# Designing a minibinder against a nicotinamide-nucleotide amidohydrolase family protein

Target, from Chloroflexota: MNTTPLLEQYVGERLRVNGMTLALAESCTGGLVAKRLTDVPGSSNYLIGGMVAYDNTVKCQFLGVREETLTEHGAVSETVAQQMARGARVMFGTDLAVSITGIAGPGGGSADKPIGLTFVGLNALTGTWVRRFEFAGSRAEVRQAASDAALQIVLDYLDGNL

Starting binder, 88 residues: QDEEEEKREELREKIKAVSEKFREAIEEMDALKGDEDWKDYLEQQAFFLEFAPGFSAKFLERFLKRREKDLAILRRIVAEARAEKARQ

Predicted starting complex, target first:
């Protein structure tokens, strides 16, 4: 019957078995990670909530991203991904939080920050991990790949591979 | 109601008390290991406290439980770090 579970199904099962809760801070993915997780029945047991922090003022006001960090590093940066994930974990009171900030295209890239550049952060009590990607493809393909990476970093944490 | 607001205020006071103990544990961890990630956590915790007055009692209860679990974990980590340093 079911031969290969979806990534969000694996994430949900691991969170449930570990008794852990998750919050999200999405930017370029626009809620896609939350949508994928909520497609799994019973996800309300581990997904507490999330924020689509699309505008920089939302990142500052609701996730505690510092204005100086945005000025110095830009919204698509390792440091902003760290601050977004910490802000989400603290604000929602969860065991874990994932952040995603990136350039989905077709515009918005530069020499230093090409289209497809994405940072995915994970924050737990004991640490913060950020992964950097340069995804290829259309806007939709970049957003899909970014959501895959967000789900994968949760699994890697839970499996002890961070 | 007055009972709901009294419950929220009680929970806010408990969160402040646990957060102070958490801050103390982080400061001890920093003294033992110099871990900047723990310092950044203090900044985010202070940020949360600015918004806490507006949260429902149910949300505050869940947050308090999360903080109590975090404190217990952090205290074990601090105890391990203290024991490790004593063996040097």

The target site centres on a helix bearing Arg86, Arg89, Val90 and Met91, flanked by loops carrying Arg66, Asp95 and Leu125. The binder meets it mainly through helices 3 and 4. Both chains have an Arg66, and swaps are always in the binder.

Every structure and binding outcome here is computed, not measured.

## Helices 3 and 4 across the site

Problem 1. Gln45 to Glu, Phe47 to Gly and Arg66 to Glu come together. Gln45 grazes target Val90, Phe47 rests on target Phe62, Gly64 and Met91, and binder Arg66 forms a salt bridge with target Asp95. What follows?

Solution. Predicted binding is reduced, and the starting design stays. The variant has no reliable placement, so contacts cannot explain this, though lost aromatic packing and repulsion from Asp95 are plausible.

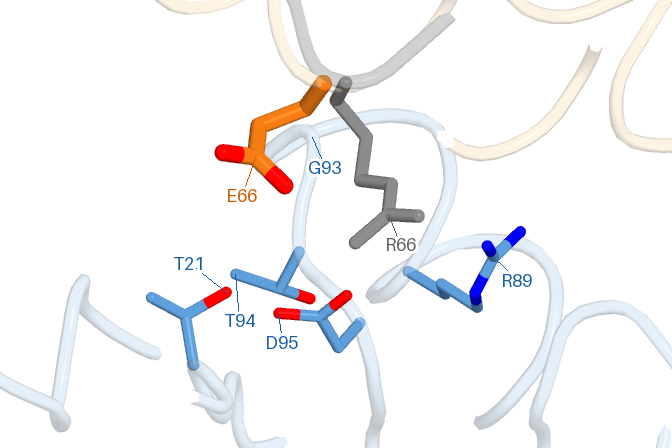
Arg66 to Glu, overlaid on the earlier pose, with the old side chain gray, the new orange, and target residues including Arg89 and Asp95 blue. Only one of the repeated predictions is pictured each time, with dashes for its possible hydrogen bonds; the text follows the consensus of the predictions, so the two can differ.

Problem 2. Binder Tyr41, in helix 3, hydrogen-bonds to target Arg89 and leans on Leu125. What does Tyr41 to Glu do?

Solution. The modelled interface improves greatly, and the swap is kept. Glu41 retains the Leu125 contact and bridges target Arg86 and Arg89, whose positive charges probably suit its carboxylate. Binder Gln44 gains a hydrogen bond to the target's Leu63 backbone, while binder Asp40 loses its Arg86 bridge.

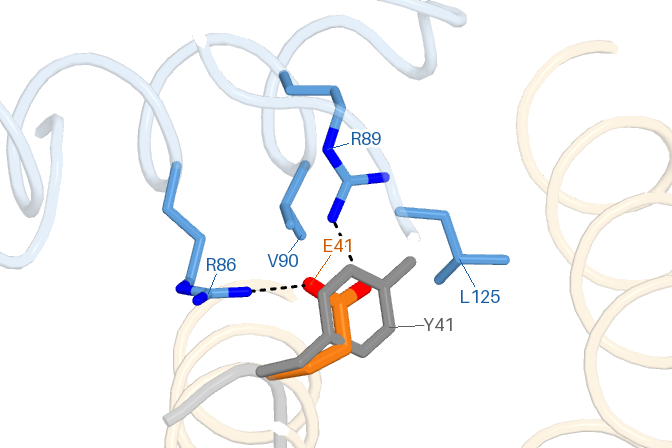
Tyr41 to Glu beside target Arg86, Arg89 and Leu125.

Problem 3. In helix 4, binder Arg62 only brushes target Ile48 and Phe92. How does Arg62 to His compare with the best design so far?

Solution. Predicted binding is essentially unchanged, so Arg62 stays. Histidine hydrogen-bonds to the Phe92 backbone, apparently for little net gain.

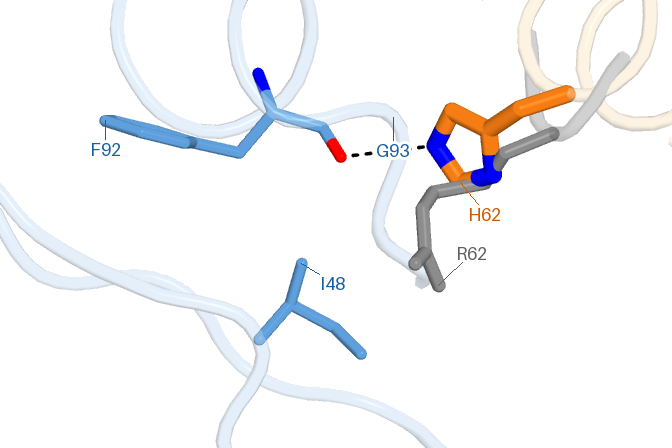
Arg62 to His near target Ile48 and Phe92.

Problem 4. Binder Glu41 pairs with target Arg86 and Arg89. What about Glu41 to Asn?

Solution. The variant is predicted to bind far worse and is dropped. Asn41 merely skims target Asn123, and binder Gln44 loses its backbone bond. The short, neutral amide forms neither salt bridge, which likely explains the loss.

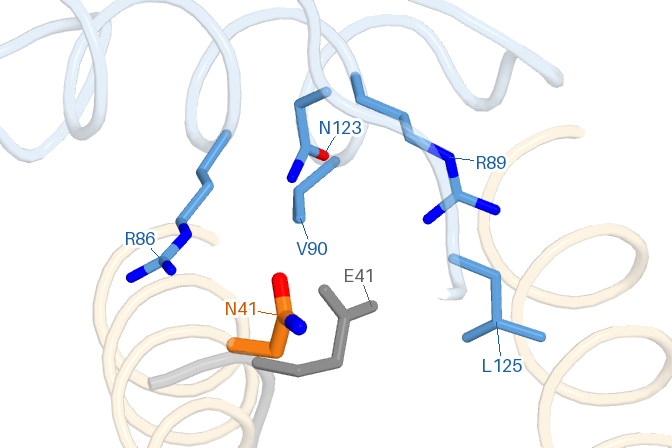
Glu41 to Asn with target Arg86, Arg89 and Asn123.

## The target's central helix and Asp95 loop

Problem 5. This round combines Phe48 to Met, Phe59 to Leu and Arg66 to Pro. Phe48 covers target Val90 and Met91, Phe59 grazes Met91, and binder Arg66 lies along target Gly93, Thr94 and Asp95. What results?

Solution. The combination is computed to be unfavorable and is discarded. Met48 preserves its packing, Leu59 has no lasting contact, and Pro66 reaches only Gly93. Losing the Asp95 bridge may matter, and proline may strain helix 4.

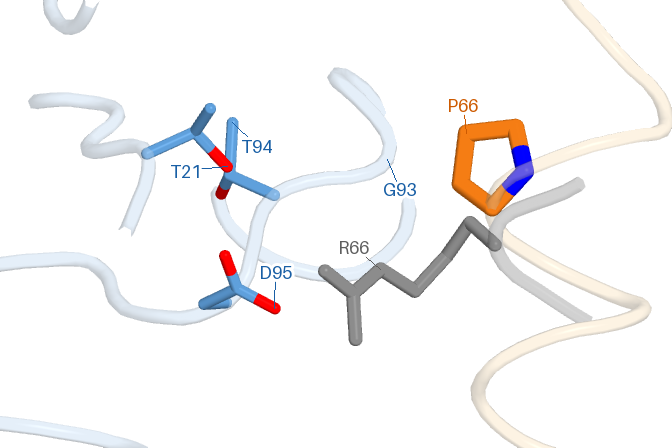
Arg66 to Pro beside target Gly93, Thr94 and Asp95.

Problem 6. Consider Gln44 to Asn, Gln45 to Asn and Arg66 to Ala. Gln44 bonds to target Leu63 and touches Arg86, Gly87 and Val90. Gln45 brushes Val90, and binder Arg66 pairs with target Asp95. How does the interface respond?

Solution. The modelled interface deteriorates sharply, and nothing is kept. Asn44 loses Leu63 and Gly87, Asn45 has no stable partner, and Ala66 touches only target Gly93. Insufficient reach is a likely cause, though no single swap can be blamed.

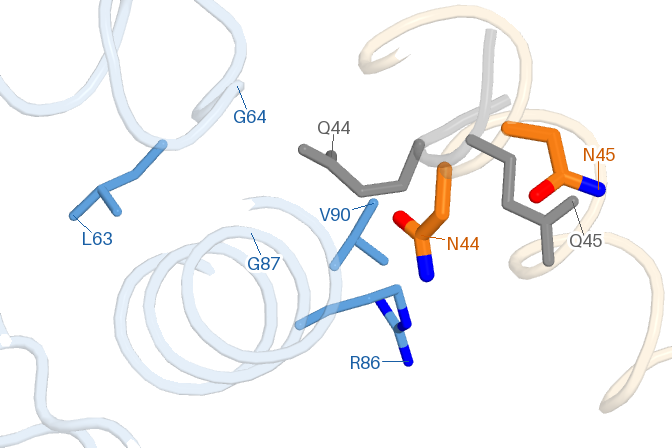
Gln44 to Asn and Gln45 to Asn near target Leu63, Gly87 and Val90.

Problem 7. Binder Glu41 bridges target Arg86 and Arg89, binder loop residue Phe55 rests on target Met91, and binder Arg62 skims target Ile48 and Phe92. What do Glu41 to Asp, Phe55 to Leu and Arg62 to Met do?

Solution. The variant is inferior by the score and is set aside. Asp41 holds both bridges but leaves target Leu125, Leu55 loses Met91, and Met62 just reaches Phe92. With those bridges intact, thinner packing may be responsible.

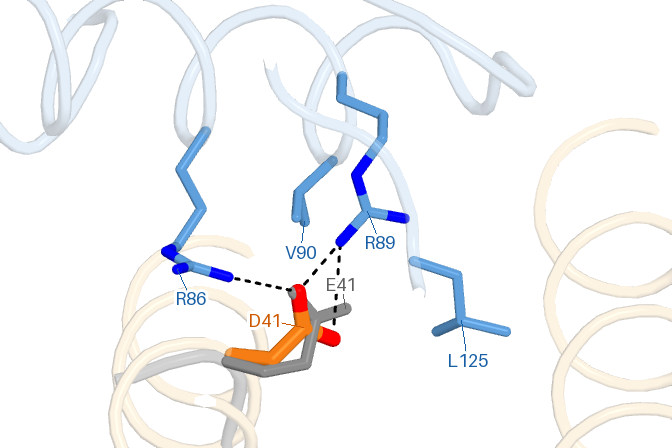
Glu41 to Asp with target Arg86, Arg89 and Leu125.

Problem 8. Besides the two arginines, binder Glu41 contacts target Leu125. What happens with Glu41 to Trp?

Solution. Predicted binding is greatly reduced, so Glu41 remains. No dependable pose emerges. A bulky, uncharged ring presumably suits the arginine pair poorly, consistent with glutamate outperforming tyrosine.

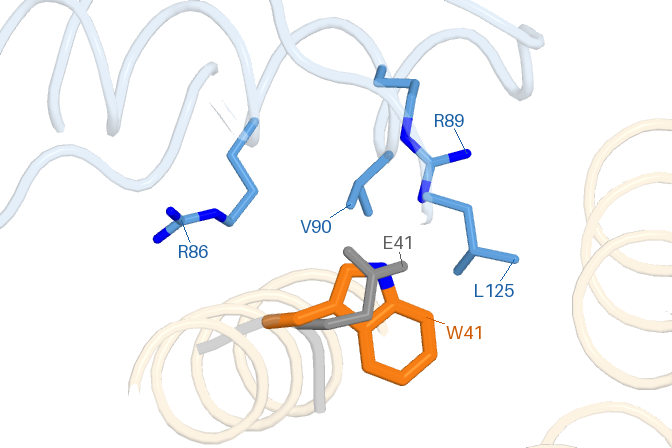
Glu41 to Trp with target Arg86, Arg89 and Leu125.

## Around target Arg86 and Met91

Problem 9. Helix 3 receives Asp37 to His, Glu43 to Tyr and Gln44 to Met. Asp37 grazes target Arg86, Glu43 has no consistent contact, and Gln44 bonds to the target's Leu63 backbone. What is the effect?

Solution. Predicted binding is improved, and all three carry forward. His37 hydrogen-bonds to target Arg86, Thr128 and the backbones of Leu125 and Gly127. Tyr43 lies against target Arg66. Met44 gives up the hydrogen bond but extends its packing to target Leu63, Gly64 and Met91. Any of these gains could contribute.

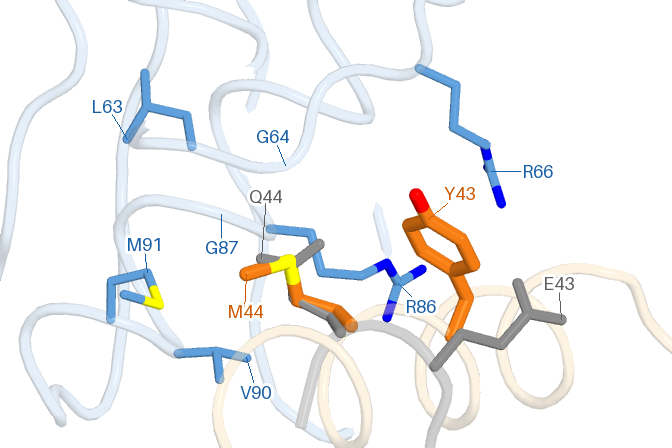
Gln44 to Met and Glu43 to Tyr near target Leu63, Arg66 and Met91.

Problem 10. Binder Phe59, in helix 4, makes glancing contact with target Met91. How does Phe59 to Asn fare?

Solution. It is superior by the score and joins the best design so far. Asn59 has no persistent target partner, so the contacts leave this gain unexplained.

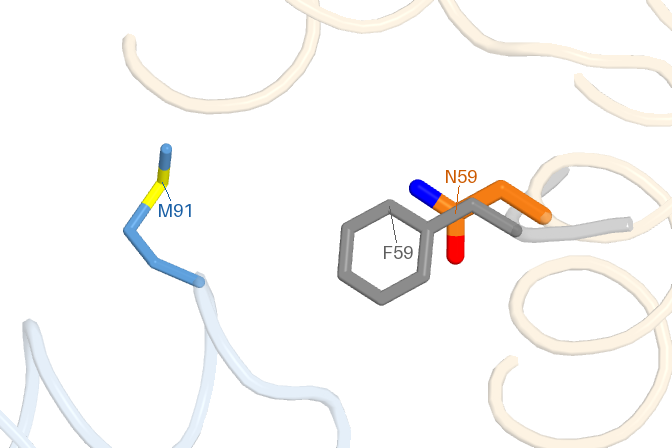
Phe59 to Asn with target Met91.

Problem 11. Binder Phe63 covers target Met91, Phe92 and Gly93, while binder Arg66 pairs with target Asp95. What follows from Phe63 to Ile with Arg66 to Gln?

Solution. The pair is computed to be favorable and is retained. Ile63 touches the same residues only lightly. Gln66 keeps the loop packing and hydrogen-bonds to Asp95, and binder Arg67 gains a bond to the target's Val90 backbone. Smaller side chains may let helix 4 settle differently.

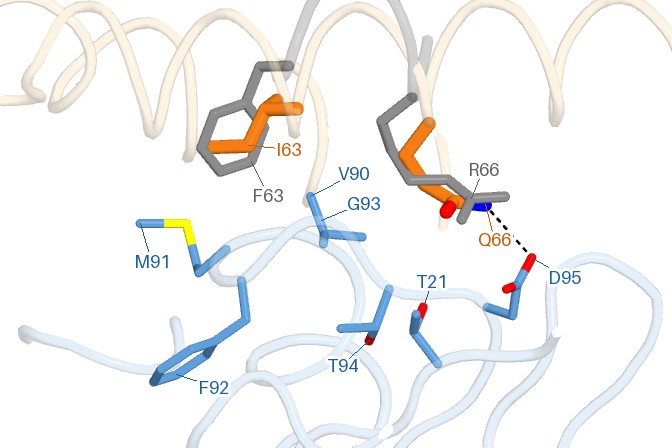
Arg66 to Gln and Phe63 to Ile beside target Met91, Gly93 and Asp95.

## Along binder helix 3

Problem 12. Binder Asp40 bridges to target Arg66 and rests against Arg86. What does Asp40 to Glu do?

Solution. Predicted binding stays about level, and Asp40 remains. Glu40 makes the same contacts, suggesting that either acid fits.

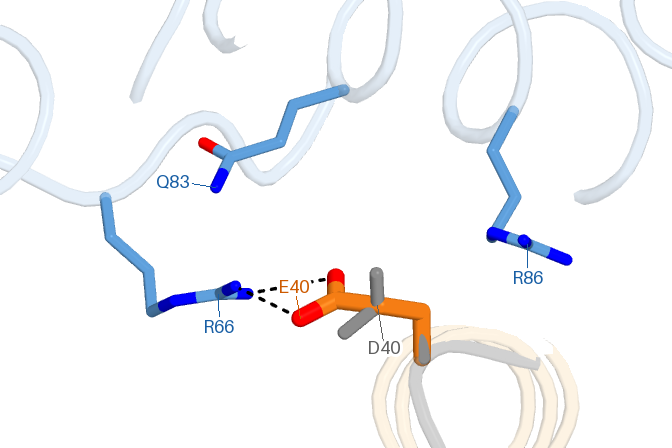
Asp40 to Glu near target Arg66 and Arg86.

Problem 13. Now Asp40 to Glu accompanies Arg67 to Lys. Asp40 contacts target Arg66 and Arg86, and Arg67 bonds to the target's Val90 backbone. What results?

Solution. Predicted binding is practically unchanged, and neither is adopted. Glu40 keeps its partners, while Lys67 loses contact. A new bond from binder Arg62 to the target's Gly93 backbone may compensate.

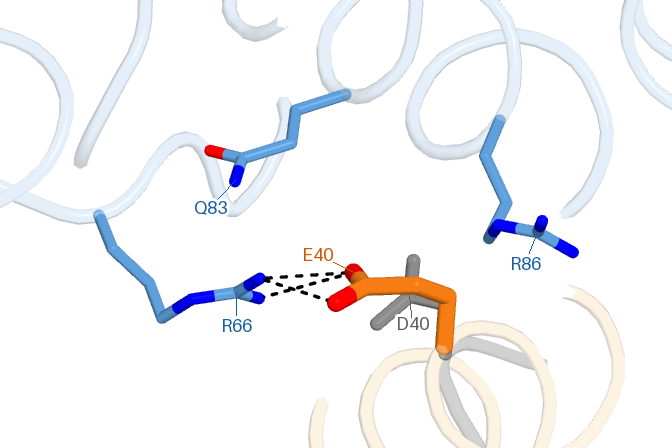
Asp40 to Glu with target Arg66, Gln83 and Arg86.

Problem 14. Binder Trp38 sits on target Leu125, and binder Phe51 and Phe55 on target Met91. How do Trp38 to Leu, Phe51 to Asn and Phe55 to Met fare?

Solution. The design is predicted to bind worse, so the aromatics stay. All three replacements only graze the target, suggesting that broad rings cover these hydrophobic residues better.

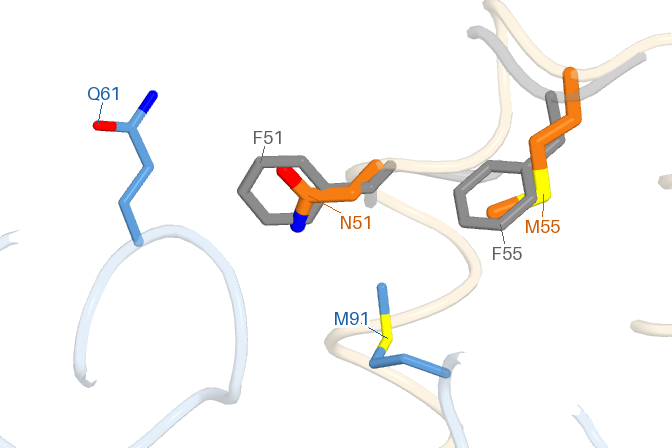
Phe51 to Asn and Phe55 to Met near target Gln61 and Met91.

Problem 15. Binder Glu41 bridges target Arg86 and Arg89, and binder Tyr43 leans on target Arg66. What about Glu41 to Asp with Tyr43 to Asp?

Solution. The modelled interface deteriorates, and both swaps are dropped. Asp41 keeps both bridges and Asp43 adds one to target Arg66, but binder His37 loses its bonds to target Arg86 and Leu125. Extra charge pairs apparently cannot replace those bonds and the tyrosine packing.

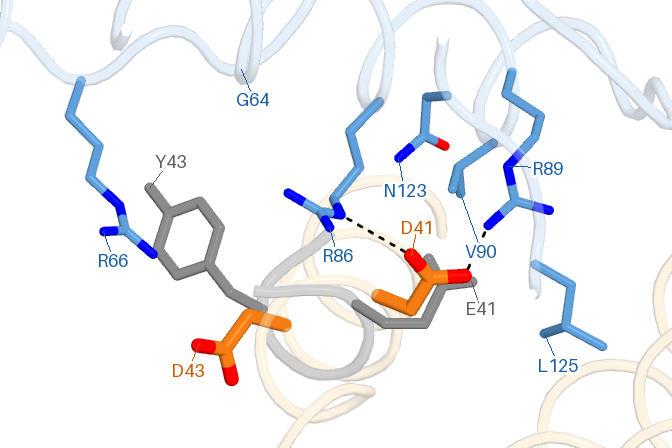
Glu41 to Asp and Tyr43 to Asp with target Arg66, Arg86 and Arg89.

## The whole interface

The best design overall comes from round 11: QDEEEEKREELREKIKAVSEKFREAIEEMDALKGDEHWKDELYMQAFFLEFAPGFSAKNLERILKQREKDLAILRRIVAEARAEKARQ

It carries Asp37 to His, Tyr41 to Glu, Glu43 to Tyr, Gln44 to Met, Phe59 to Asn, Phe63 to Ile and Arg66 to Gln. Its interface is confidently modelled, and it is predicted to bind far better than the start.

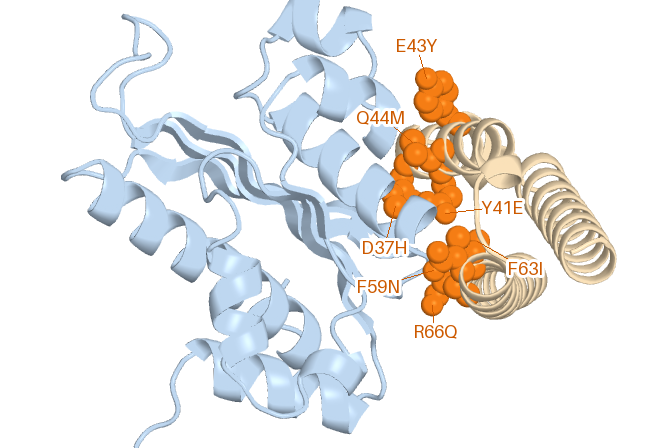
The final complex, with the target pale blue, the binder pale orange and changed side chains as orange spheres.

The predictions most clearly favor glutamate at binder position 41, facing target Arg86 and Arg89. Asn59 also helps on its own, for unclear reasons. From grouped swaps, they favor hydrogen-bonding His37, packing by Tyr43 and Met44, and Ile63 with a Gln66 long enough to reach target Asp95. The binder's aromatics appear worth keeping: Trp38 on target Leu125, and Phe47, Phe48, Phe51 and Phe55 around target Met91. Binder positions 40, 62 and 67 tolerate some change.

The predictions disfavor asparagine or aromatic rings at binder position 41. Less certainly, because other swaps came alongside, they argue against aspartate there, asparagine at 44, and glutamate, proline or alanine at 66.